# Varying a nanobody against a bacterial GAF domain-containing protein

The target was a bacterial GAF domain-containing protein.

Target sequence: MERRIDLYEELMREVESVLDGERDPITWMASLSCLIKQKLGFFWVGFYRLVDGDLLIGPYQGTLGCIRIGLNKGVCGTAAAKQQTILVPDVHKFAGHIACDARSESEIVVPVFDGERRLRAVLDVDSDRLDDFSPVDQHYLEQLVARMKDVEWTKAS

Starting nanobody sequence: EVQLLESGGGEVQPGGSLRLSCAASGFTISNRLDSWYRQAPGKQREWVSVIFNSDQAYYAESVKGRFTISRDNAKNTLYLQMSSLRAEDTAVYYCTSGPLEIEEVYAGSTYWGQGTLVTVKP

Computed backbone of the complex, before any changes:
């Protein structure tokens, strides 16, 4: 656990160095997906954007993801509908889980809000290990996506 | 108004001990994620320790076994007990208090102290 905190602290510094002052949401989502995956080594890291009432796949790192997820469907849809971070220790025990890749064992999904508290996207992180996420991951991932609140969200649609 | 005030820094010999205190006002630390960071001269600020609202504590490898983070909810105060101090522990030490809920993250409720200097004599 302490090593994961160290890696997140390094990641926070890298994000600040690379993305400070950047206002393009596509650049942020693509770069953040890349940096998270490189630093933490999770199986899949990516964003789903809220478009016309559905979650449409945005920038990601990993194997092919589901292209479109309905609100209130799967972990991503649940996070979007509840506007809350959803931490799933075992995806096989989550009612209504959508398995885009069978290697996913655990998952955390973090909602992404703009500066007016409107939902714009979700960050989806999947691990091929059971119980790989904890309140530590929730804390850091929430801090990271909150840095995107003031980007030009209208350009992402 | 919201404040974090560090104290307890100073000069100490190698192998010595210090206890840093961080008094919070304007908010309650007991349901938050509280941390210590440090910044040595010419270095980037680095994480030292964190304590969750469950009192689960974590430590950077460089301080593990020598430093102890704790919280006194009745005094609304965060502590860092430092022992077996080394020259490389010389730094300005900062306390922080962060939210546990995403809604509060967006409200900007992560707070930082002003720092307290710890000098371990060569």
């Amino acid at each position: 656990m302490e090593r994961r905190i160290d890696l997140y602290e390094e990641l926070m510094r890298e994000v600040e160095s690379v993305l400070d002052g950047e206002r393009d949401p596509i650049t942020w989502m693509a770069s953040l997906s890349c940096l998270i995956k490189q630093k933490l080594g999770f199986f899949w890291v990516g964003f789903y954007r809220l478009v016309d009432g559905d979650l449409l796949i945005g920038p990601y790192q990993g194997t092919l993801g589901c292209i479109r997820i309905g609100l209130n469907k799967g972990v991503c849809g649940t996070a979007a509908a509840k506007q809350q971070t959803i931490l799933v220790p075992d995806v096989h025990k989550f009612a209504g889980h959508i398995a885009c890749d069978a290697r996913s064992e655990s998952e955390i999904v973090v909602p992404v809000f703009d500066g007016e508290r409107r939902l714009r996207a979700v960050l989806d992180v999947d691990s091929d290990r059971l119980d790989d996420f904890s309140p530590v991951d929730q804390h850091y991932l929430e801090q990271l996506v909150a840095r995107m609140k003031d980007v030009e969200w209208t350009k992402a649609s | 108004e919201v404040q974090l005030l560090e104290s307890g820094g100073g000069e100490v010999q190698p192998g010595g001990s210090l206890r840093l205190s961080c008094a919070a006002s304007g908010f309650t630390i007991s349901n938050r994620l509280d941390s210590w960071y440090r910044q040595a001269p010419g270095k980037q600020r680095e994480w030292v320790s964190v304590i969750f609202n469950s009192d689960q504590a974590y430590y950077a490898e460089s301080v593990k076994g020598r430093f102890t983070i704790s919280r006194d909810n009745a005094k609304n105060t965060l502590y860092l007990q430092m022992s077996s101090l080394r020259a490389e522990d010389t730094a300005v030490y900062y306390c922080t208090s962060g939210p546990l809920e995403i809604e509060e993250v967006y409200a900007g409720s992560t707070y930082w102290g002003q720092g307290t200097l710890v000098t371990v004599k060569p």

All structures and binding effects here were computed rather than measured, and may be mistaken.

## Tyrosines in CDR2 and CDR3

Predicted binding after Y58F, in the binder's CDR2, was far worse than that of the starting design, the initial incumbent. Y58 had rested against target M1, E2, I5 and V136, whereas the variant could not be placed reliably on the target. Phenylalanine lacks only the hydroxyl, suggesting that this group mattered, although no hydrogen bond had been identified for it.

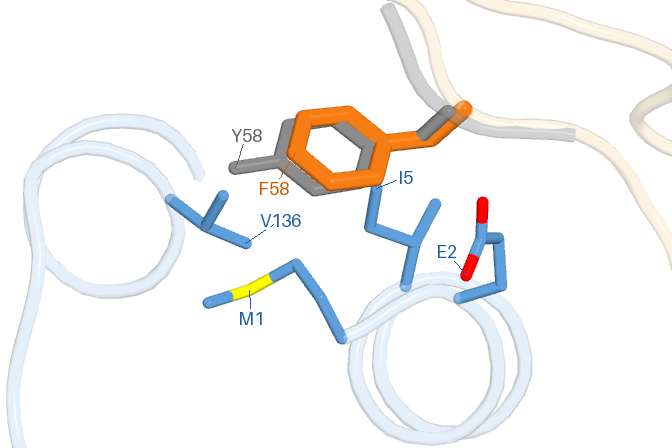
Y58F beside target M1, E2, I5 and V136, with the old side chain gray, the new one orange and target residues blue. Throughout, dashed lines are the polar contacts of just the one model drawn; only those that persist from model to model count as bonds in the text.

With Y106W, in CDR3, modelled binding worsened sharply. Y106 had hydrogen-bonded to the backbone of target F113 and lain against F113, R117, A146 and K149. No dependable complex emerged with tryptophan, whose larger ring probably could not reproduce that combination of fit and hydrogen bonding.

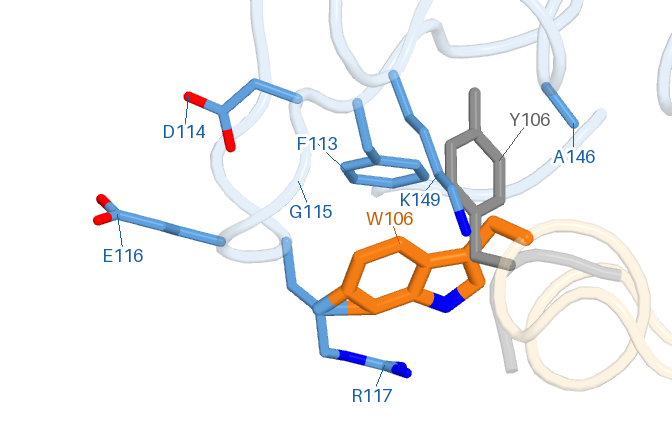
Y106W with target F113 through R117, A146 and K149.

The Y58K variant was predicted to engage the target far less strongly than the incumbent did, and its bound position was uncertain. Lysine could in principle pair with target E2, but a flexible, charged chain was apparently a poor substitute for a ring against nonpolar M1, I5 and V136.

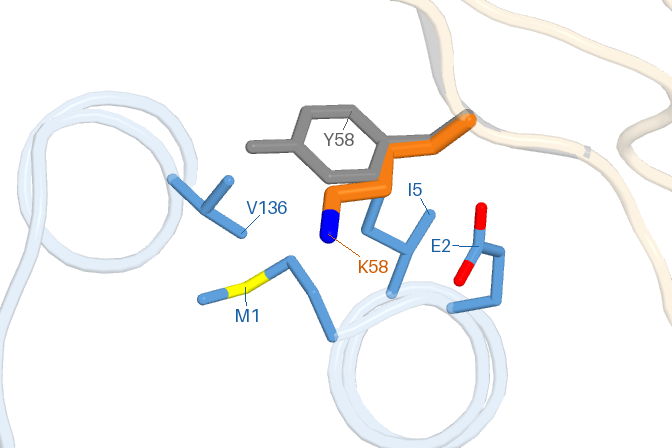
Y58K, overlaid on the earlier design's pose, with target M1, E2, I5 and V136.

Variant Y58R behaved in the model as a severely compromised binder, with no well-defined placement. Arginine has a flat end that can stack, but its charge and length likely suited the largely nonpolar patch beneath Y58 poorly.

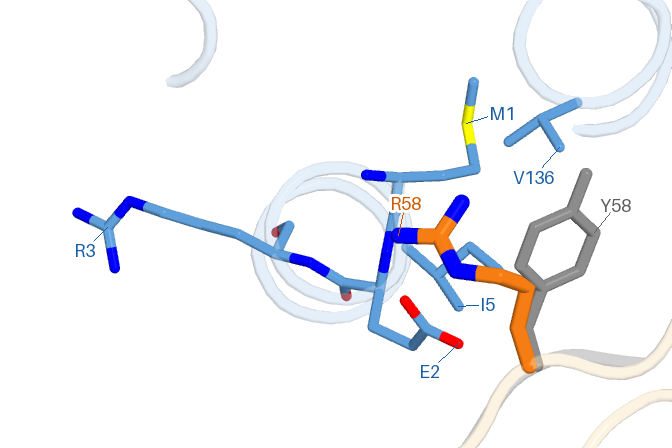
Y58R, overlaid on the earlier design's pose, with target M1, E2, R3, I5 and V136.

## CDR2 and the target's N-terminal helix

The model suggested that Y59R left affinity higher than before, and this variant became the incumbent. A backbone hydrogen bond between binder Y59 and target E2 gave way to a salt bridge from R59, while binder framework residue K64 lost its own bridge to E2. Arginine may have been the better-placed partner for that acidic side chain.

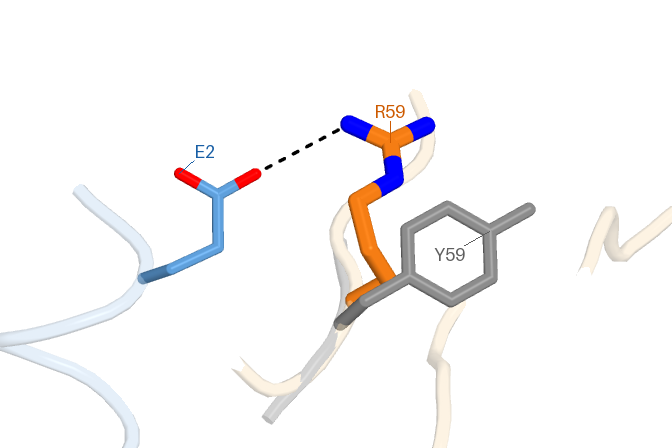
Y59R beside target E2.

Computed binding after A57I was on par with that of the incumbent, so the mutation was not kept. Alanine and isoleucine both only grazed target E2, leaving the added bulk little to rest on. Binder Q44 gained a hydrogen bond to target R13, and the R59 salt bridge disappeared. Either these changes offset each other or the bridge was not decisive.

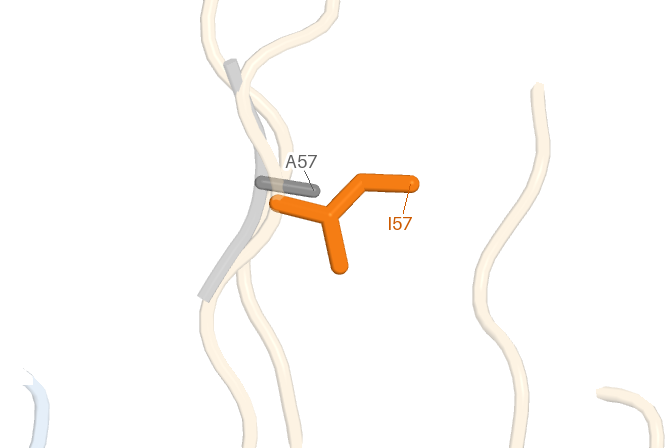
A57I, with no target residue near enough to be drawn.

With Y58S, predicted binding fell steeply, and no trustworthy bound arrangement was found. Serine retains a hydroxyl but is presumably too short to cover target M1, E2, I5 and V136 as the tyrosine had.

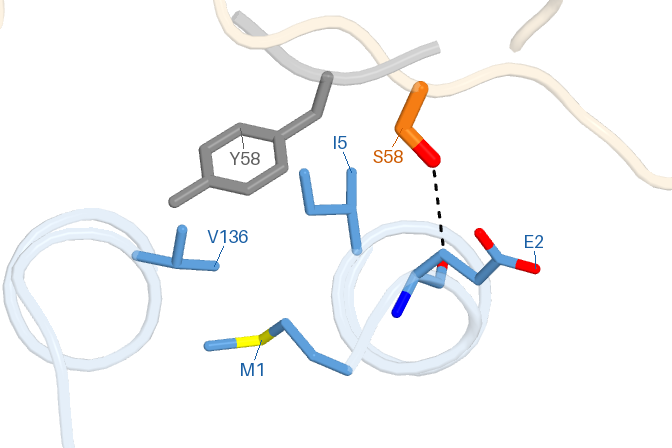
Y58S with target M1, E2, I5 and V136.

## CDR3 and the helix around target E142

The P99E variant was expected to engage the target much less strongly than the incumbent did. Binder P99 had only brushed target H139 and Q143, so lost contacts hardly explained why the variant lacked a clear binding position. Proline may have held CDR3 in shape, or the added negative charge may have been unwelcome near a helix bearing target E142.

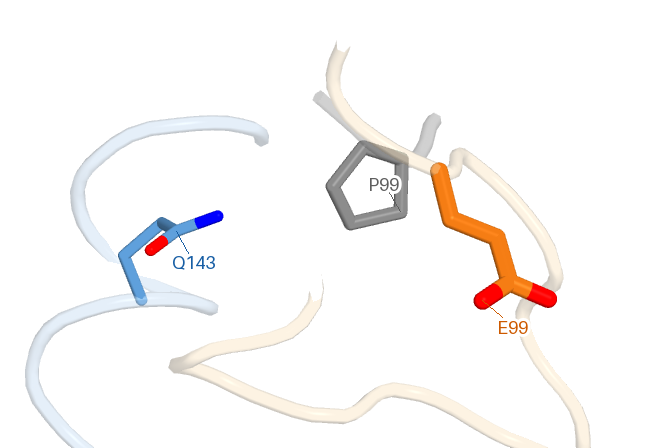
P99E, overlaid on the earlier design's pose, with target Q143.

Variant I102S was modelled as a badly compromised binder. I102 had nestled against target P111, on a strand, and E142, on a helix. Small, polar serine yielded no reliable complex, plausibly because it removed the hydrocarbon spanning the two.

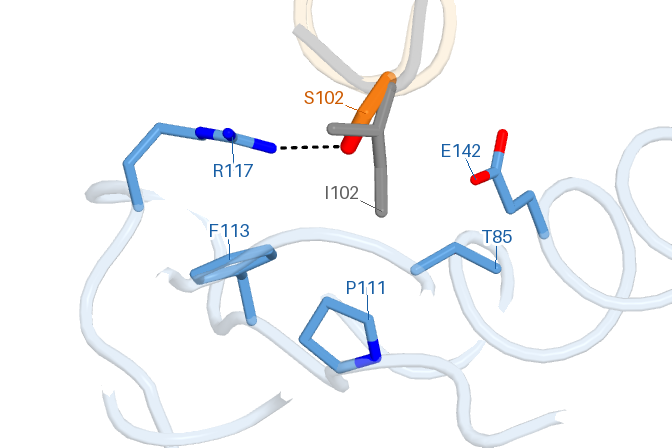
I102S with target T85, P111, F113, R117 and E142.

The model indicated that I102T left affinity far lower than before, again without a settled placement. Threonine branches like isoleucine but is smaller and polar, so branching alone seemed insufficient to preserve the packing against target P111 and E142.

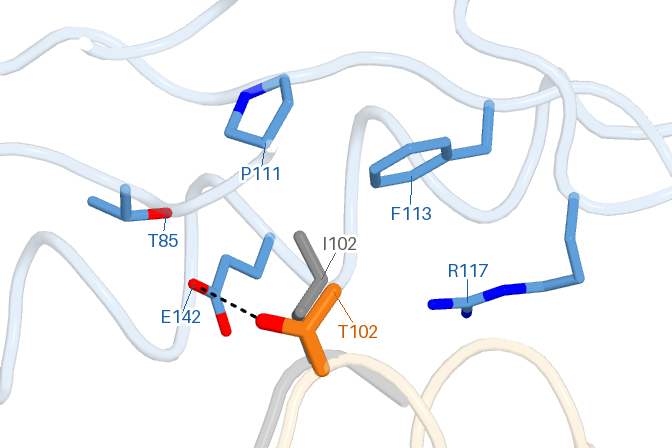
I102T with target T85, P111, F113, R117 and E142.

## The charge pair at target E2

Predicted binding after R59L was worse than that of the incumbent. The salt bridge from position 59 to target E2 reverted to a backbone hydrogen bond, and binder K64 resumed its bridge to E2. Binder W47 also lost a hydrogen bond to target D6. Uncharged leucine and tyrosine both ranked below arginine, consistent with a preference for positive charge here.

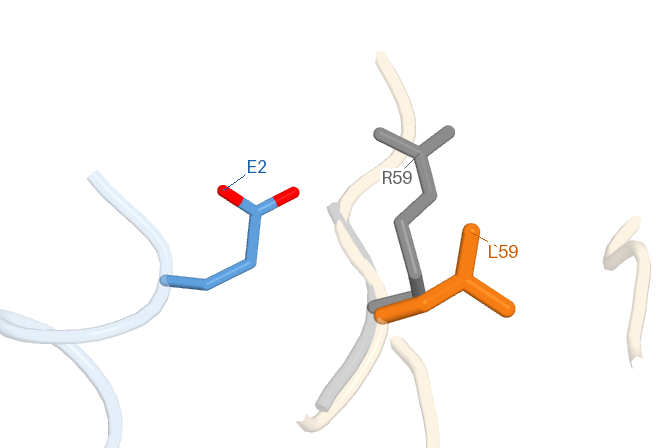
R59L beside target E2.

## CDR3 between the target's strand and helix

With E101S, computed binding improved, and the new incumbent carried both Y59R and E101S. Binder E101 had made no lasting contact, and serine only skimmed target E142, but its neighbours shifted. Binder I102 gained a backbone hydrogen bond with E142 while losing contact with target P111, binder V105 settled against E142, and binder E103 hydrogen-bonded to target Q84. Removing a negative charge may have eased repulsion between the loop and E142.

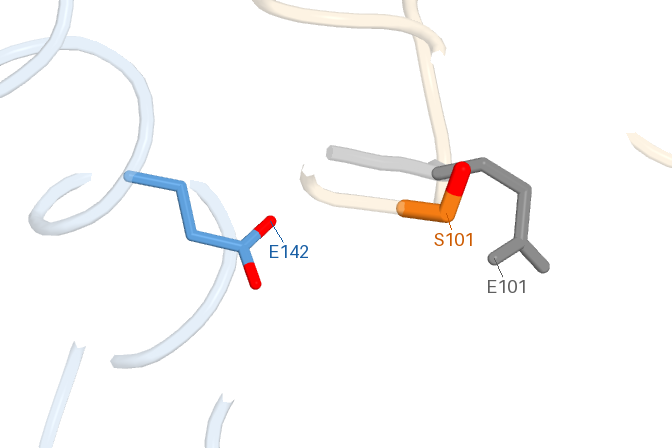
E101S beside target E142.

Made on this background, the I102T variant was predicted to engage the target less strongly than the incumbent did. Threonine kept isoleucine's contact with target F113 but lost both the packing and the backbone hydrogen bond at E142. Binder V105 also left E142, binder E103 released target Q84, and binder Y106 traded a backbone hydrogen bond with target R117 for one with K149. The penalty was milder than before, yet the site still appeared to prefer the larger nonpolar side chain.

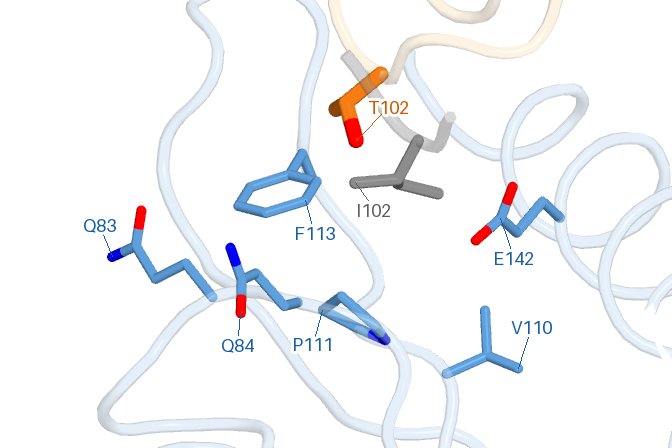
I102T with target Q83, Q84, V110, P111, F113 and E142.

Variant S109R behaved in the model as an improved binder and became the incumbent, retaining Y59R and E101S. Neither serine nor arginine at this CDR3 position touched the target consistently. Binder I102 regained target P111, while the hydrogen bond from binder E103 to target Q84 and the backbone bond between binder Y106 and target R117 were lost. These contacts did not clearly explain the gain, which might have reflected loop shape or longer-range electrostatics.

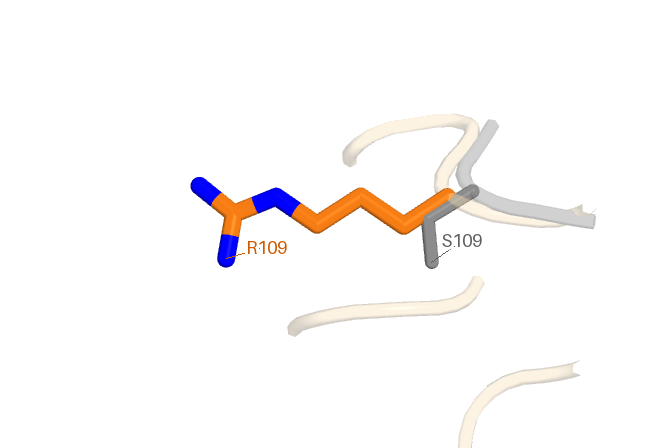
S109R, with no target residue near enough to be drawn.

The model suggested that I102K left affinity lower than before. Isoleucine had touched target P111, F113 and E142, with a backbone hydrogen bond to E142, whereas lysine kept only F113. Binder V105 also lost E142, though binder Y106 gained a backbone hydrogen bond with target K149. No salt bridge to E142 appeared, implying that nonpolar fit mattered more here than opposite charge.

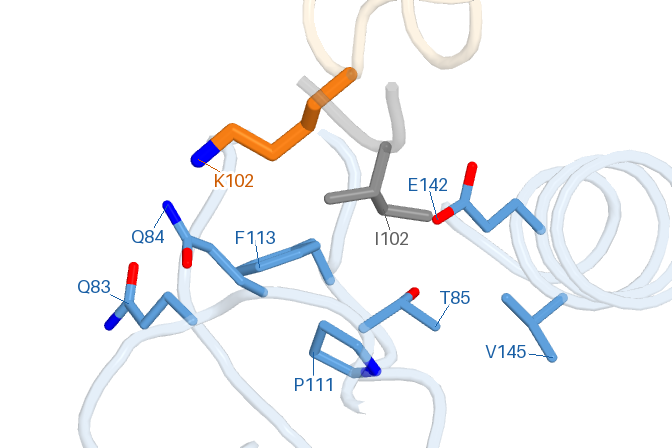
I102K with target Q83, Q84, T85, P111, F113, E142 and V145.

Modelled binding after Y106V was far worse than that of the incumbent. Valine still met target A146 and K149, adding a backbone hydrogen bond with K149, but lost tyrosine's packing and hydrogen bond at target F113. Binder I102 and V105 both picked up A146, and V105 left target E142. Valine was probably too short to reach F113, and the tryptophan variant had already suggested that bulk alone would not serve.

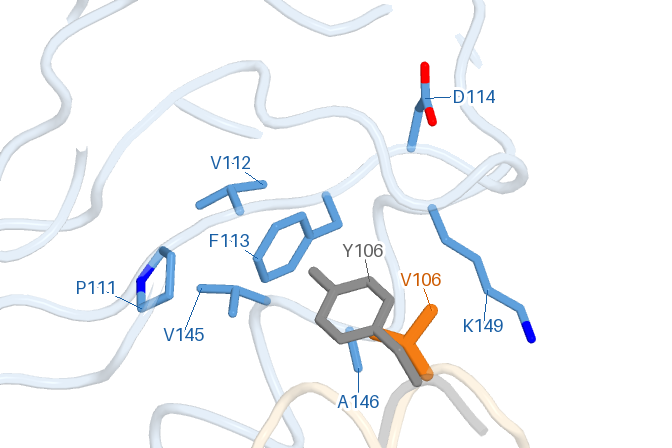
Y106V with target P111 through D114, V145, A146 and K149.

## CDR2 beside target I5 and V136

With Y58N, predicted binding worsened greatly, and the nanobody had no convincing position on the target. Asparagine can form hydrogen bonds but lacks the broad ring that had covered target M1, E2, I5 and V136. Taken together, the mutations here suggested a need for both ring and hydroxyl.

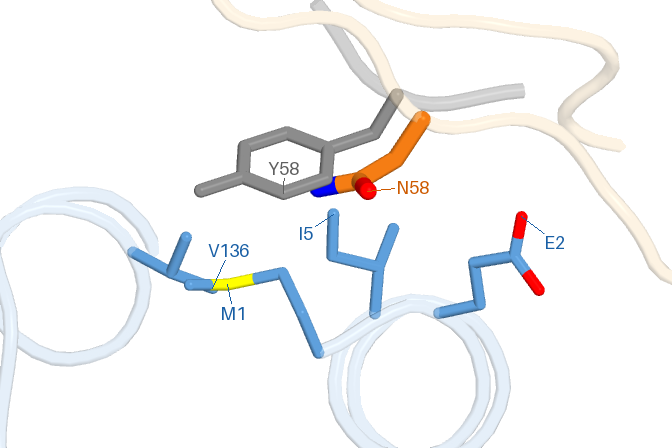
Y58N with target M1, E2, I5 and V136.

## The whole interface

The best design overall carried Y59R, E101S and S109R. It was predicted to bind far better than the starting nanobody, and its interface was modelled with confidence.

Final sequence: EVQLLESGGGEVQPGGSLRLSCAASGFTISNRLDSWYRQAPGKQREWVSVIFNSDQAYRAESVKGRFTISRDNAKNTLYLQMSSLRAEDTAVYYCTSGPLSIEEVYAGRTYWGQGTLVTVKP

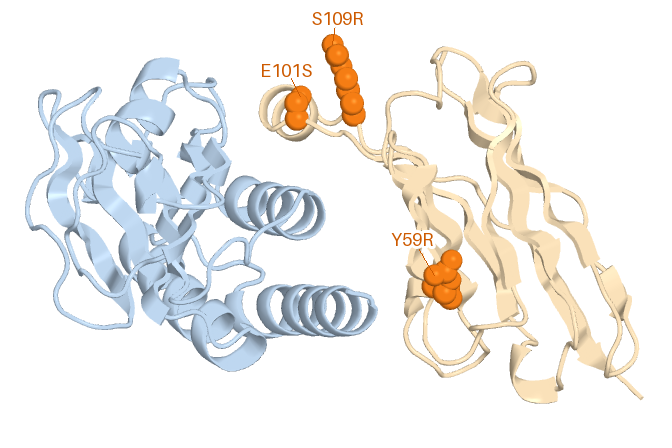
The whole final complex, with the target pale blue, the binder pale orange and the side chains that differ from the start as orange spheres.

In CDR2, the predictions favored tyrosine at 58, spanning target M1, E2, I5 and V136, and arginine at 59, paired with E2. In CDR3, they favored nonpolar isoleucine at 102 against target P111, F113 and E142, and tyrosine at 106, hydrogen-bonded to the F113 backbone and resting on F113, A146 and K149. At positions with little direct contact, they preferred proline to glutamate at 99, serine to glutamate at 101, and arginine to serine at 109.

Other binder residues supported the interface but were never varied, so their preferences remained unknown. Framework Y37 hydrogen-bonded to target E9, W47 lay along the target's N-terminal helix, L33 met target H139, F52 covered target P135 and V136, and V105 touched target E142 and Q143.

The predictions argued against replacing binder Y58 or Y106, even with the similar aromatics tried, against polar or charged side chains at 102, and against acidic ones at 99 and 101. Positive charge was favored at 59 and 109, but not where it displaced a well-packed side chain.